# Designing a nanobody against mimivirus protein R664

The surface this nanobody covers is a patch of helices and loops, rich in aromatic and charged side chains, on the putative ankyrin repeat protein R664 of Acanthamoeba polyphaga mimivirus. Every structure and outcome described here is computed rather than measured.

Target sequence: MDQTQYILNKKLVEFLLYSNQDCSLIVIDALITIGANVNYIDETNYNDTPILSVITKTSESNPETVKLLLDKGADVNYQNKYHETALMRTIKYGNFGIAKILLDYGANPYLLDYKNRNSIMIAKEFNVIPMLNIINLYDKKNKDNSDKIRLEIDRIVNIFVD

Starting nanobody: EVQLVESGGGLVQPGGSLTLSCAASGFAFRLYAMAWYRQAPGKKRELVAGVLVRGYARYMDSVKGRFTISRDNAKNSVYLQMNSLRAEDTAVYYCAADKFFYGDEDDYYWGQGTLVTVSS

Predicted starting complex, target first:
């Protein structure tokens, strides 16, 4: 990786970790457009990629930023040093709107972390009922894409908006 | 500089109650899962209770219904309310901060501990 590529990748990660919401989409889009790797592995931060870095912020996480990264080709099922997925991280922070977006883009709740726990097991361990309900409704949605199921997912997400 | 400072330990009779407190500083407290661990003499340190950023909690089986973990993100503090105390609850209790909530104790920030003694 040349010096220009490294600088672009580090700026993307730093912006995702530390910027405020108001200007982030324009800057993130620009960085990726000029060559930042949307799947850059930050070895200084537990092998997180941009999709994991953006979820490090709790109530300041921007669902549109997550959607932008995914639209630009971020790996929704990437697993860091601890085999942590972005979906698992939403459980710790209670970011159910982001969890919905990840699931819309094909997040797999059955992938295992390095302790052999998947997203469902982690949510059960901490009794995170909204996450369990969302995952169950997405299993139903994949089999029956009715408006009733979609409205129930949106209802759950809106109760817990950050 | 990271600090976790426990308080509230002491001597209590069986069936009594104590509240442990842990004050955190030097890191972004609201981004961490918090936990209480305990270590009795001659035993391995064990997880007592854990709490996620938004207050979702887990407990070891022997303390469910008796202990309650909570956090106050505005005060950077975590608490352990201990009710119906038993002799086997005697231990040094440690506050811990876990950025990734994976139970890898090597990556935790640790407090210095506060002693709880349950004795007649």
């Amino acid at each position: 990786m040349d010096q220009t590529q490294y600088i672009l990748n580090k700026k993307l990660v730093e912006f995702l970790l530390y910027s405020n919401q108001d200007c982030s989409l324009i800057v993130i889009d620009a960085l990726i457009t000029i060559g930042a790797n949307v799947n850059y592995i930050d070895e200084t931060n537990y092998n997180d990629t941009p999709i994991l870095s953006v979820i490090t912020k709790t109530s300041e996480s921007n669902p549109e930023t997550v959607k932008l990264l995914l639209d630009k080709g971020a790996d929704v099922n990437y697993q860091n040093k601890y085999h942590e997925t972005a979906l698992m991280r939403t459980i710790k922070y209670g970011n159910f709107g982001i969890a919905k977006i990840l699931l819309d883009y094909g997040a797999n709740p059955y992938l295992l972390d390095y302790k052999n726990r998947n997203s469902i097991m982690i949510a059960k361990e901490f009794n995170v009922i909204p996450m369990l309900n969302i995952i169950n409704l997405y299993d139903k949605k994949n089999k029956d894409n009715s408006d009733k199921i979609r409205l129930e997912i949106d209802r759950i997400v809106n109760i817990f908006v950050d | 500089e990271v600090q976790l400072v426990e308080s509230g330990g002491g001597l209590v009779q069986p069936g009594g109650s104590l509240t442990l407190s842990c004050a955190a500083s030097g890191f972004a407290f609201r981004l961490y899962a918090m936990a209480w661990y305990r270590q009795a003499p001659g035993k391995k340190r064990e997880l007592v209770a854990g709490v996620l950023v938004r207050g979702y909690a887990r407990y070891m089986d022997s303390v469910k219904g008796r202990f309650t973990i909570s956090r106050d993100n505005a005060k950077n503090s975590v608490y352990l309310q201990m009710n119906s105390l038993r002799a086997e609850d005697t231990a040094v209790y440690y506050c811990a901060a876990d950025k990734f909530f994976y139970g890898d104790e090597d990556d935790y920030y640790w407090g210095q501990g506060t002693l709880v003694t349950v004795s007649s």

Numbering runs sequentially along each chain and follows no antibody scheme. Changes are always in the binder, within its recognition loops CDR1, CDR2 and CDR3. Each trial is built on, and compared with, the best design so far, called the template.

## L31E

What happens when a CDR1 leucine becomes glutamate?

L31E is predicted to be advantageous and enters the template. The leucine rests against target T58 and Y93, whereas the glutamate lies against target K57 and keeps the backbone hydrogen bond to Y93. A polar side chain may suit this spot beside a lysine better, although no salt bridge appears.

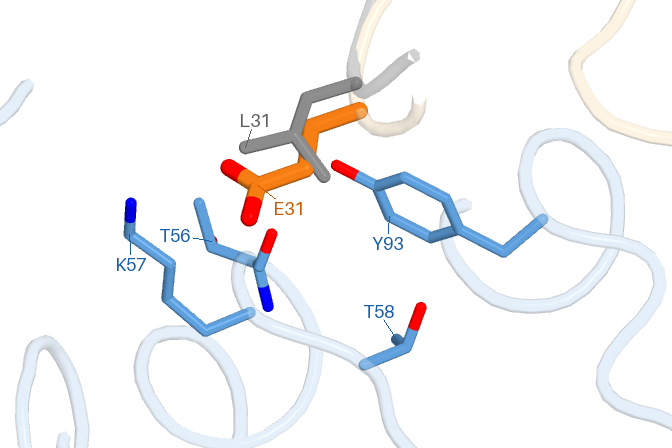
L31E, with the old side chain in gray, the new one in orange and target T56, K57, T58 and Y93 in blue. The close-ups each come from a single predicted structure, whose polar contacts are dashed; some don't hold up in repeat predictions, and the text doesn't count them.

## V51L/L52Y/Y56L

How does CDR2 respond to rearranged aliphatic and aromatic side chains?

V51L/L52Y/Y56L is strongly disfavored by the calculation and is dropped. In the template, V51 only grazes the target, but L52 sits against target I91, K92 and F126, and binder Y56 covers target F96, V128 and P130. The variant cannot be placed reliably, so crowding at 52 and lost packing at 56 are only possibilities.

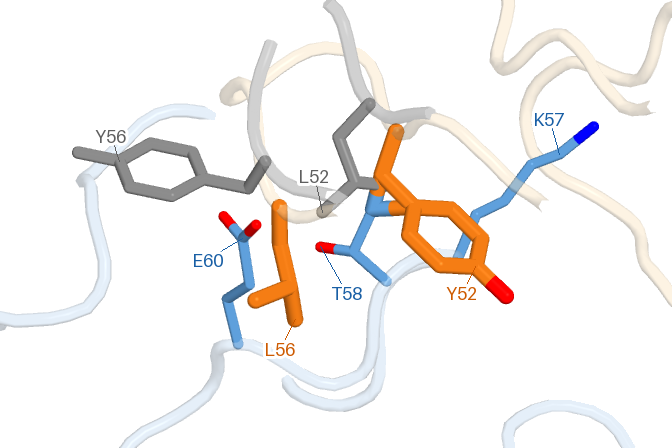
Y56L and L52Y, shown with target K57, T58 and E60.

## R58K/F101Y/Y102F

Do three conservative substitutions make a difference?

R58K/F101Y/Y102F slightly outperforms the template in silico and replaces it. Binder K58 preserves the salt bridge to target E125. With its added hydroxyl, Y101 gains hydrogen bonds to target E84 and the backbone of target R89, while F102 leaves the area around target Y82 and Y114 for F126. The small gain cannot be assigned to any one change.

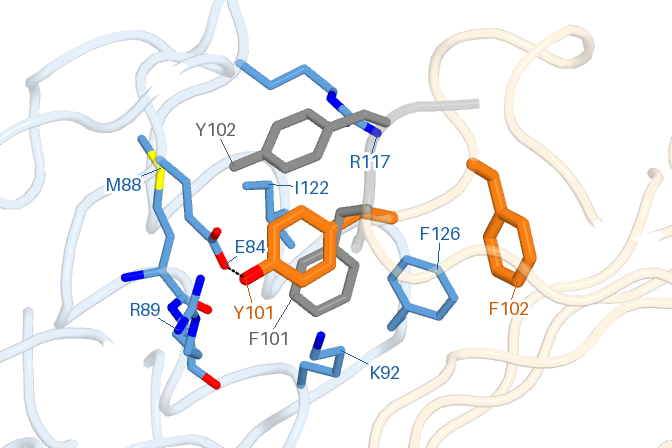
F101Y and Y102F among target E84, M88, R89, K92 and F126.

## R54K/K99R/F100N

What if two basic residues trade identities and a phenylalanine becomes asparagine?

R54K/K99R/F100N underperforms in silico, so the template stays. Binder K54 gains a salt bridge to target D162, but R99 approaches the like charge of target K57. N100 hydrogen-bonds to target Y46, giving up the ring's packing against target Y82 and E84. Binder V53 also loses its backbone bond to target K92, and these losses may outweigh the new polar contacts.

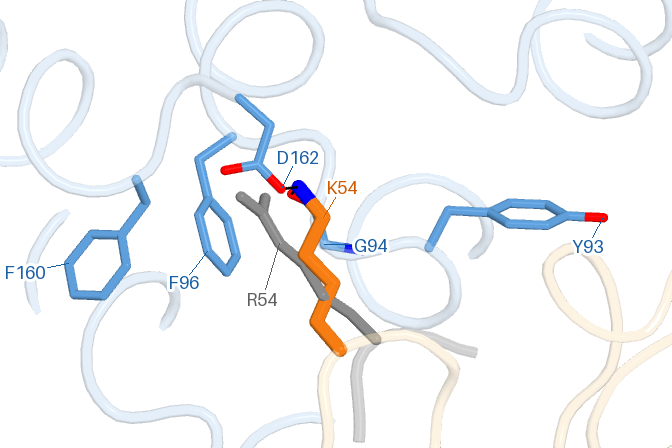
R54K with target Y93, G94, F160 and D162.

## K99R/D104N/D106E

How do small adjustments to the charged residues of CDR3 fare?

K99R/D104N/D106E is predicted to be tolerated, but brings no clear gain and is not kept. Binder R99 forms a salt bridge with target D48 while nearing the positive target residues R89 and K92, effects that may cancel. N104 gains a backbone hydrogen bond to target Y114, and position 106 makes no lasting contact either way.

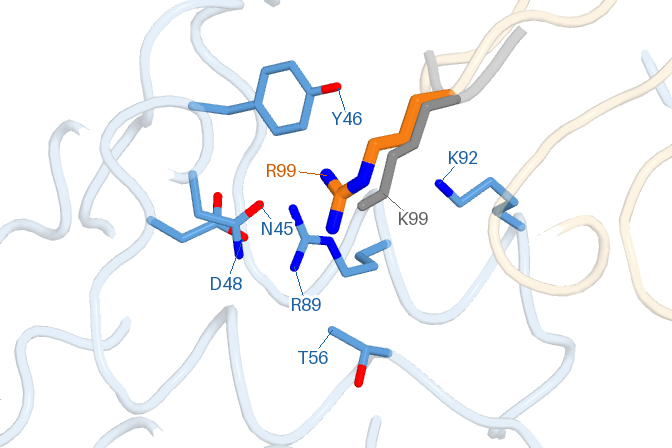
K99R with target Y46, D48, R89 and K92.

## R54A/K99R/D104N

What follows when two of those changes accompany an alanine at 54?

The calculation favors R54A/K99R/D104N, and all three join the template. Binder R54 hydrogen-bonds to the target backbone at G94 and F160; the much smaller A54 instead pairs its backbone with that of target K92 and touches Y93. R99 keeps the lysine's contacts, and N104 only brushes target Y114. The previous trial points toward alanine as the useful change, but it also contains D106E, so the comparison is imperfect.

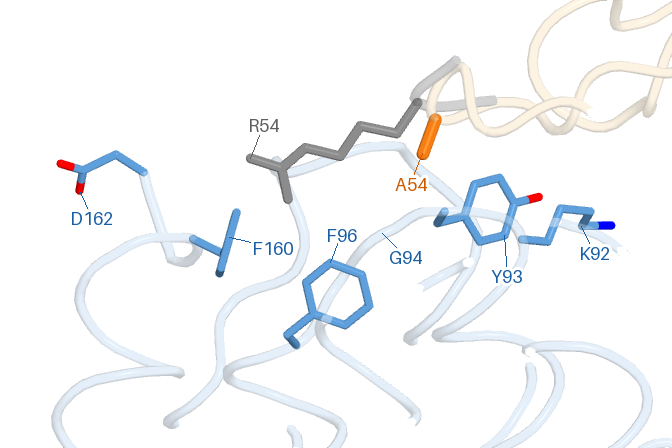
R54A with target K92, Y93, G94 and F160.

## Y56I/R99I/Y101E

What comes of replacing two tyrosines and an arginine?

Y56I/R99I/Y101E is predicted to be severely damaging and is discarded. In the template, Y56 lies against target F96 and V128, R99 against target Y46, and Y101 against target M88, K92 and I122. No dependable arrangement emerges for the variant. Removing two rings and putting a charge into a largely nonpolar site are plausible causes.

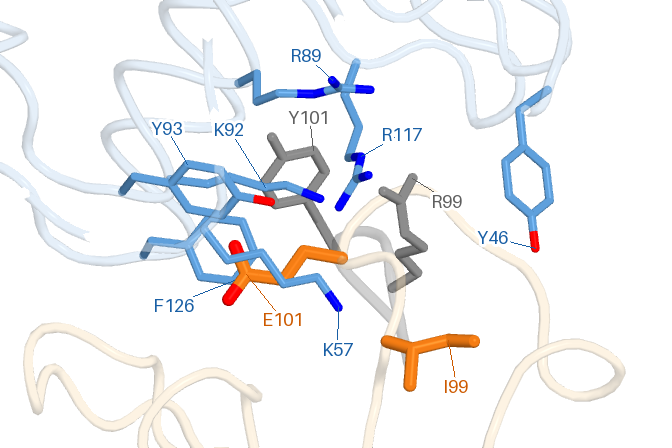
Y101E and R99I with target Y46, R89, K92 and R117.

## E31Q/L52W/V53L

How does the design take a bulkier CDR2 and a neutral amide at 31?

E31Q/L52W/V53L underperforms by a wide margin in silico, leaving the template unchanged. All three original residues contact target K92, with E31 and V53 making backbone hydrogen bonds. Tryptophan may be too large for the leucine's place between target I91, K92 and F126, but the modelled complex is too uncertain to show this.

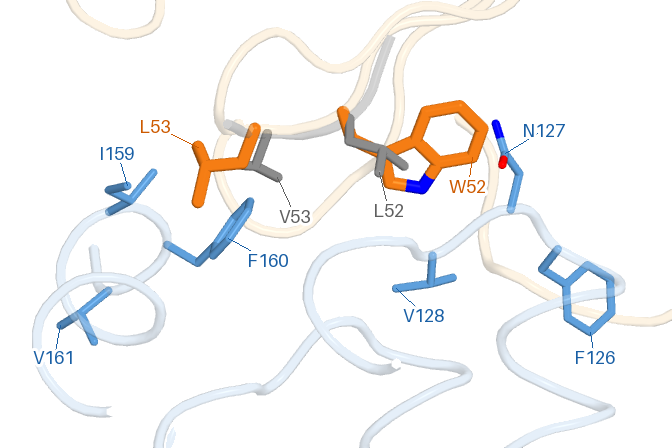
L52W and V53L with target F126, N127, V128 and F160.

## L52Y/V53K/Y56D

What about a tyrosine and two new charges in CDR2?

The calculation heavily disfavors L52Y/V53K/Y56D, which is set aside. Its placement is unreliable, so only the old contacts offer clues. Binder V53 lies against target K92, where another lysine could be repelled, and aspartate is a poor chemical match for target F96 and V128. Position 52 is also enlarged again.

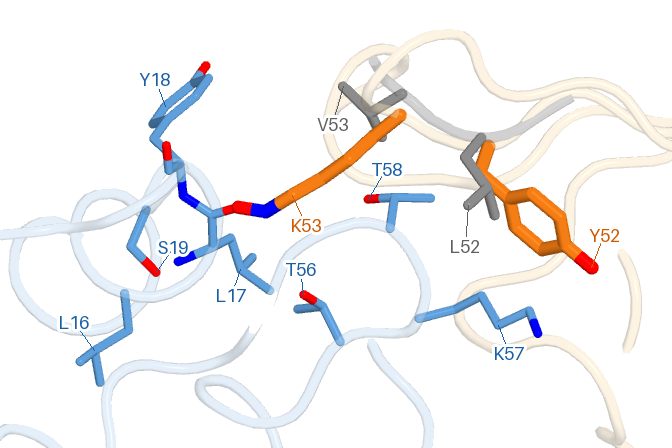
V53K and L52Y with target L17, Y18, K57 and T58.

## L52W/Y56V/R99F

Does it matter where the binder carries its aromatic rings?

L52W/Y56V/R99F is predicted to be highly damaging and goes no further. The changes put rings where the template meets target I91 and Y46, and remove one beside target F96. With no trustworthy model of the new contacts, the cautious inference is that hydrophobic character cannot substitute for shape.

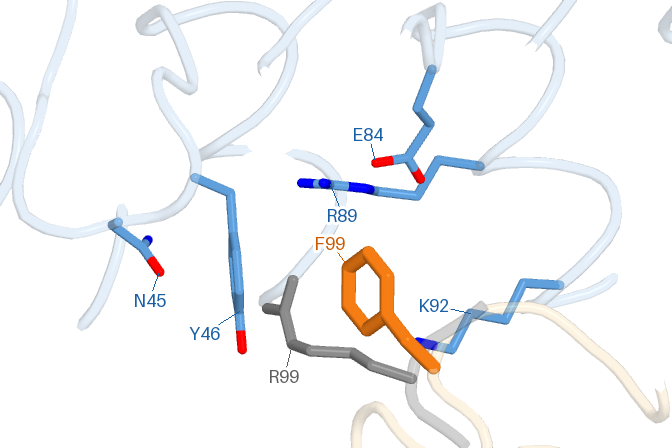
R99F with target Y46, E84, R89 and K92.

## R99Q

What does removing the charge at 99 do by itself?

R99Q is neutral in silico, and the template retains arginine. Glutamine removes the like-charge pairing with target R89, hydrogen-bonds to target Y46 and preserves the backbone bond to target K92. A positive charge therefore seems dispensable here.

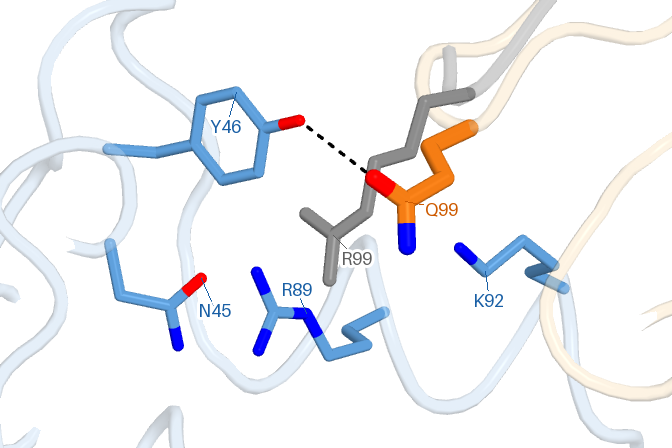
R99Q with target N45, Y46, R89 and K92.

## R30F/F100V/N104M

How do three nonpolar replacements across CDR1 and CDR3 perform?

R30F/F100V/N104M is disfavored by the calculation and is not adopted. Position 30 remains marginal, and M104 gains contact with target Y114. Valine, however, only skims target Y82 and E84, against which binder F100 rests. Losing that ring is a likely cost, as in the F100N trial, though neither trial isolates it.

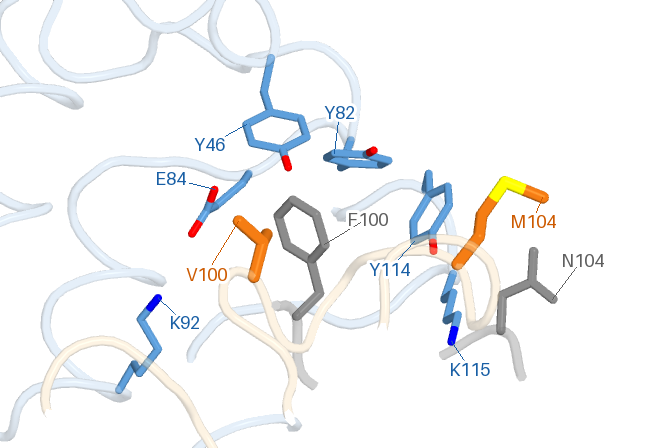
F100V and N104M with target Y46, Y82, E84 and Y114.

## L52Y/A54M/F100M

What results from two methionines and a tyrosine at 52?

In silico, L52Y/A54M/F100M greatly underperforms the template, which stands. The changes affect side chains that meet target I91, Y93 and Y82, respectively, and no credible complex is predicted. Once more a large drop accompanies a ring at 52, although either methionine could contribute.

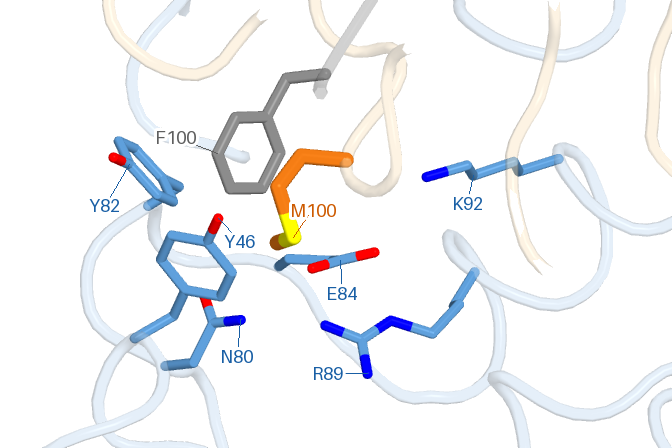
F100M with target Y46, Y82, E84 and K92.

## E31S/V53I/R99Y

What happens when three residues bonded to target K92 change together?

E31S/V53I/R99Y is predicted to be tolerated, without displacing the template. All three backbone hydrogen bonds survive, I53 still lies against target K92 and Y93, and Y99 still meets target Y46. Bonds made through the main chain can persist as side chains vary, which may explain the tolerance.

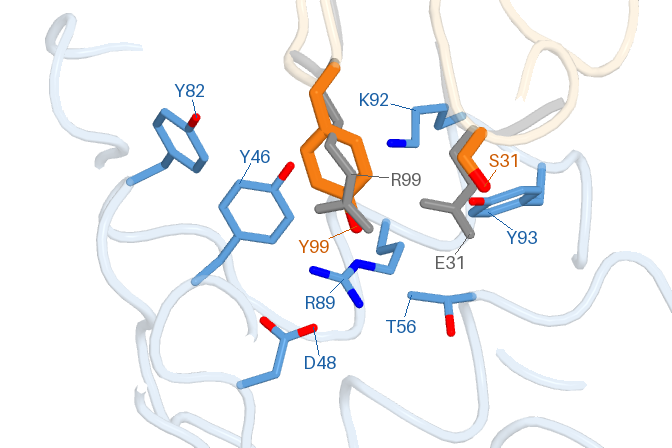
R99Y and E31S with target Y46, R89, K92 and Y93.

## A54R/K58R/Y101F

What if three positions return to their starting residues?

A54R/K58R/Y101F comes out about level in the calculation and is not carried forward. Binder R54 regains its bonds to the target backbone at G94 and F160, and R58 keeps the salt bridge to target E125. F101 loses the bond to the backbone of target M88 but adds packing against target I91 and F126. These may be equivalent alternatives, or their effects may offset one another.

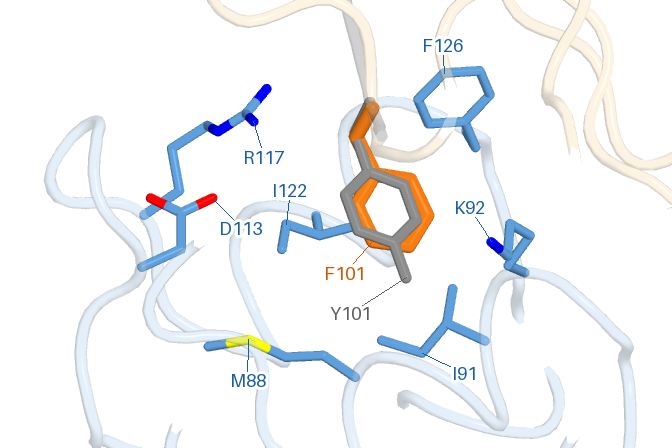
Y101F with target M88, I91, K92, I122 and F126.

## E31L

How does leucine at 31 fare in the current template?

E31L is predicted to be damaging, so glutamate stays. Leucine leans on target Y93, and the backbone hydrogen bond moves there from target K92. Binder L52 also loses contact with target I91, and R99 with target Y46. Since serine is tolerated in combination, the preference at 31 may be for polarity more than negative charge.

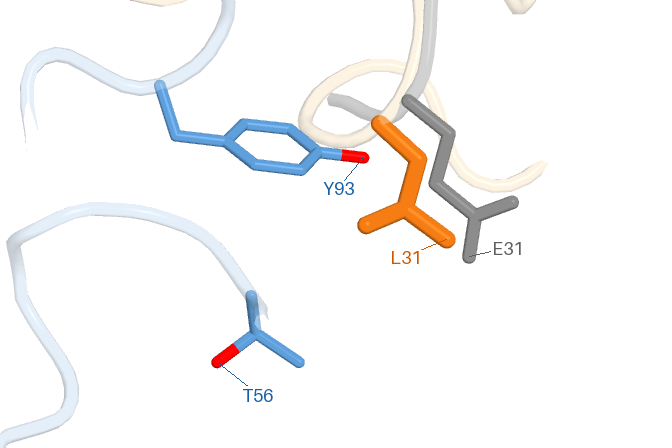
E31L with target T56 and Y93.

## The resulting design

The best design is the template established by R54A/K99R/D104N. It carries L31E/R54A/R58K/K99R/F101Y/Y102F/D104N, far outperforms the starting nanobody in silico and has a confidently predicted interface.

Final sequence: EVQLVESGGGLVQPGGSLTLSCAASGFAFREYAMAWYRQAPGKKRELVAGVLVAGYAKYMDSVKGRFTISRDNAKNSVYLQMNSLRAEDTAVYYCAADRFYFGNEDDYYWGQGTLVTVSS

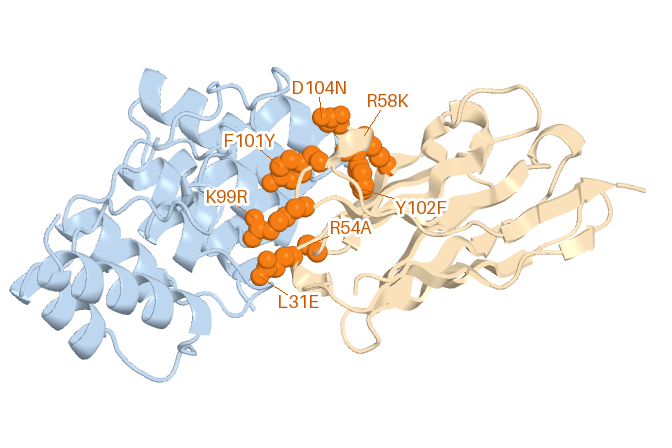
The final complex, with the target in pale blue, the binder in pale orange and side chains that differ from the start as orange spheres.

## What this target wants from a binder

The predictions favor an interface organized around target K92, which takes backbone hydrogen bonds from binder positions 31, 53, 54 and 99. They prefer a polar residue to leucine at 31 and accept valine or isoleucine at 53. Alanine suits 54, though arginine remains workable, and 99 accommodates basic, amide or tyrosine side chains.

For side-chain contacts, the favored CDR2 has leucine at 52 against target I91 and F126, tyrosine at 56 against target F96 and V128, and lysine or arginine at 58 opposite target E125. The favored CDR3 is aromatic from 100 to 102, with phenylalanine at 100 on target Y82 and E84, tyrosine or phenylalanine at 101 against target M88 and I122, and phenylalanine at 102 beside target F126.

The predictions argue against large rings at 52, loss of the rings at 56 or 100, and new charges at 53, 56 or 101. Each of these warnings comes from combined changes, so they describe patterns to avoid without establishing the cost of any single substitution.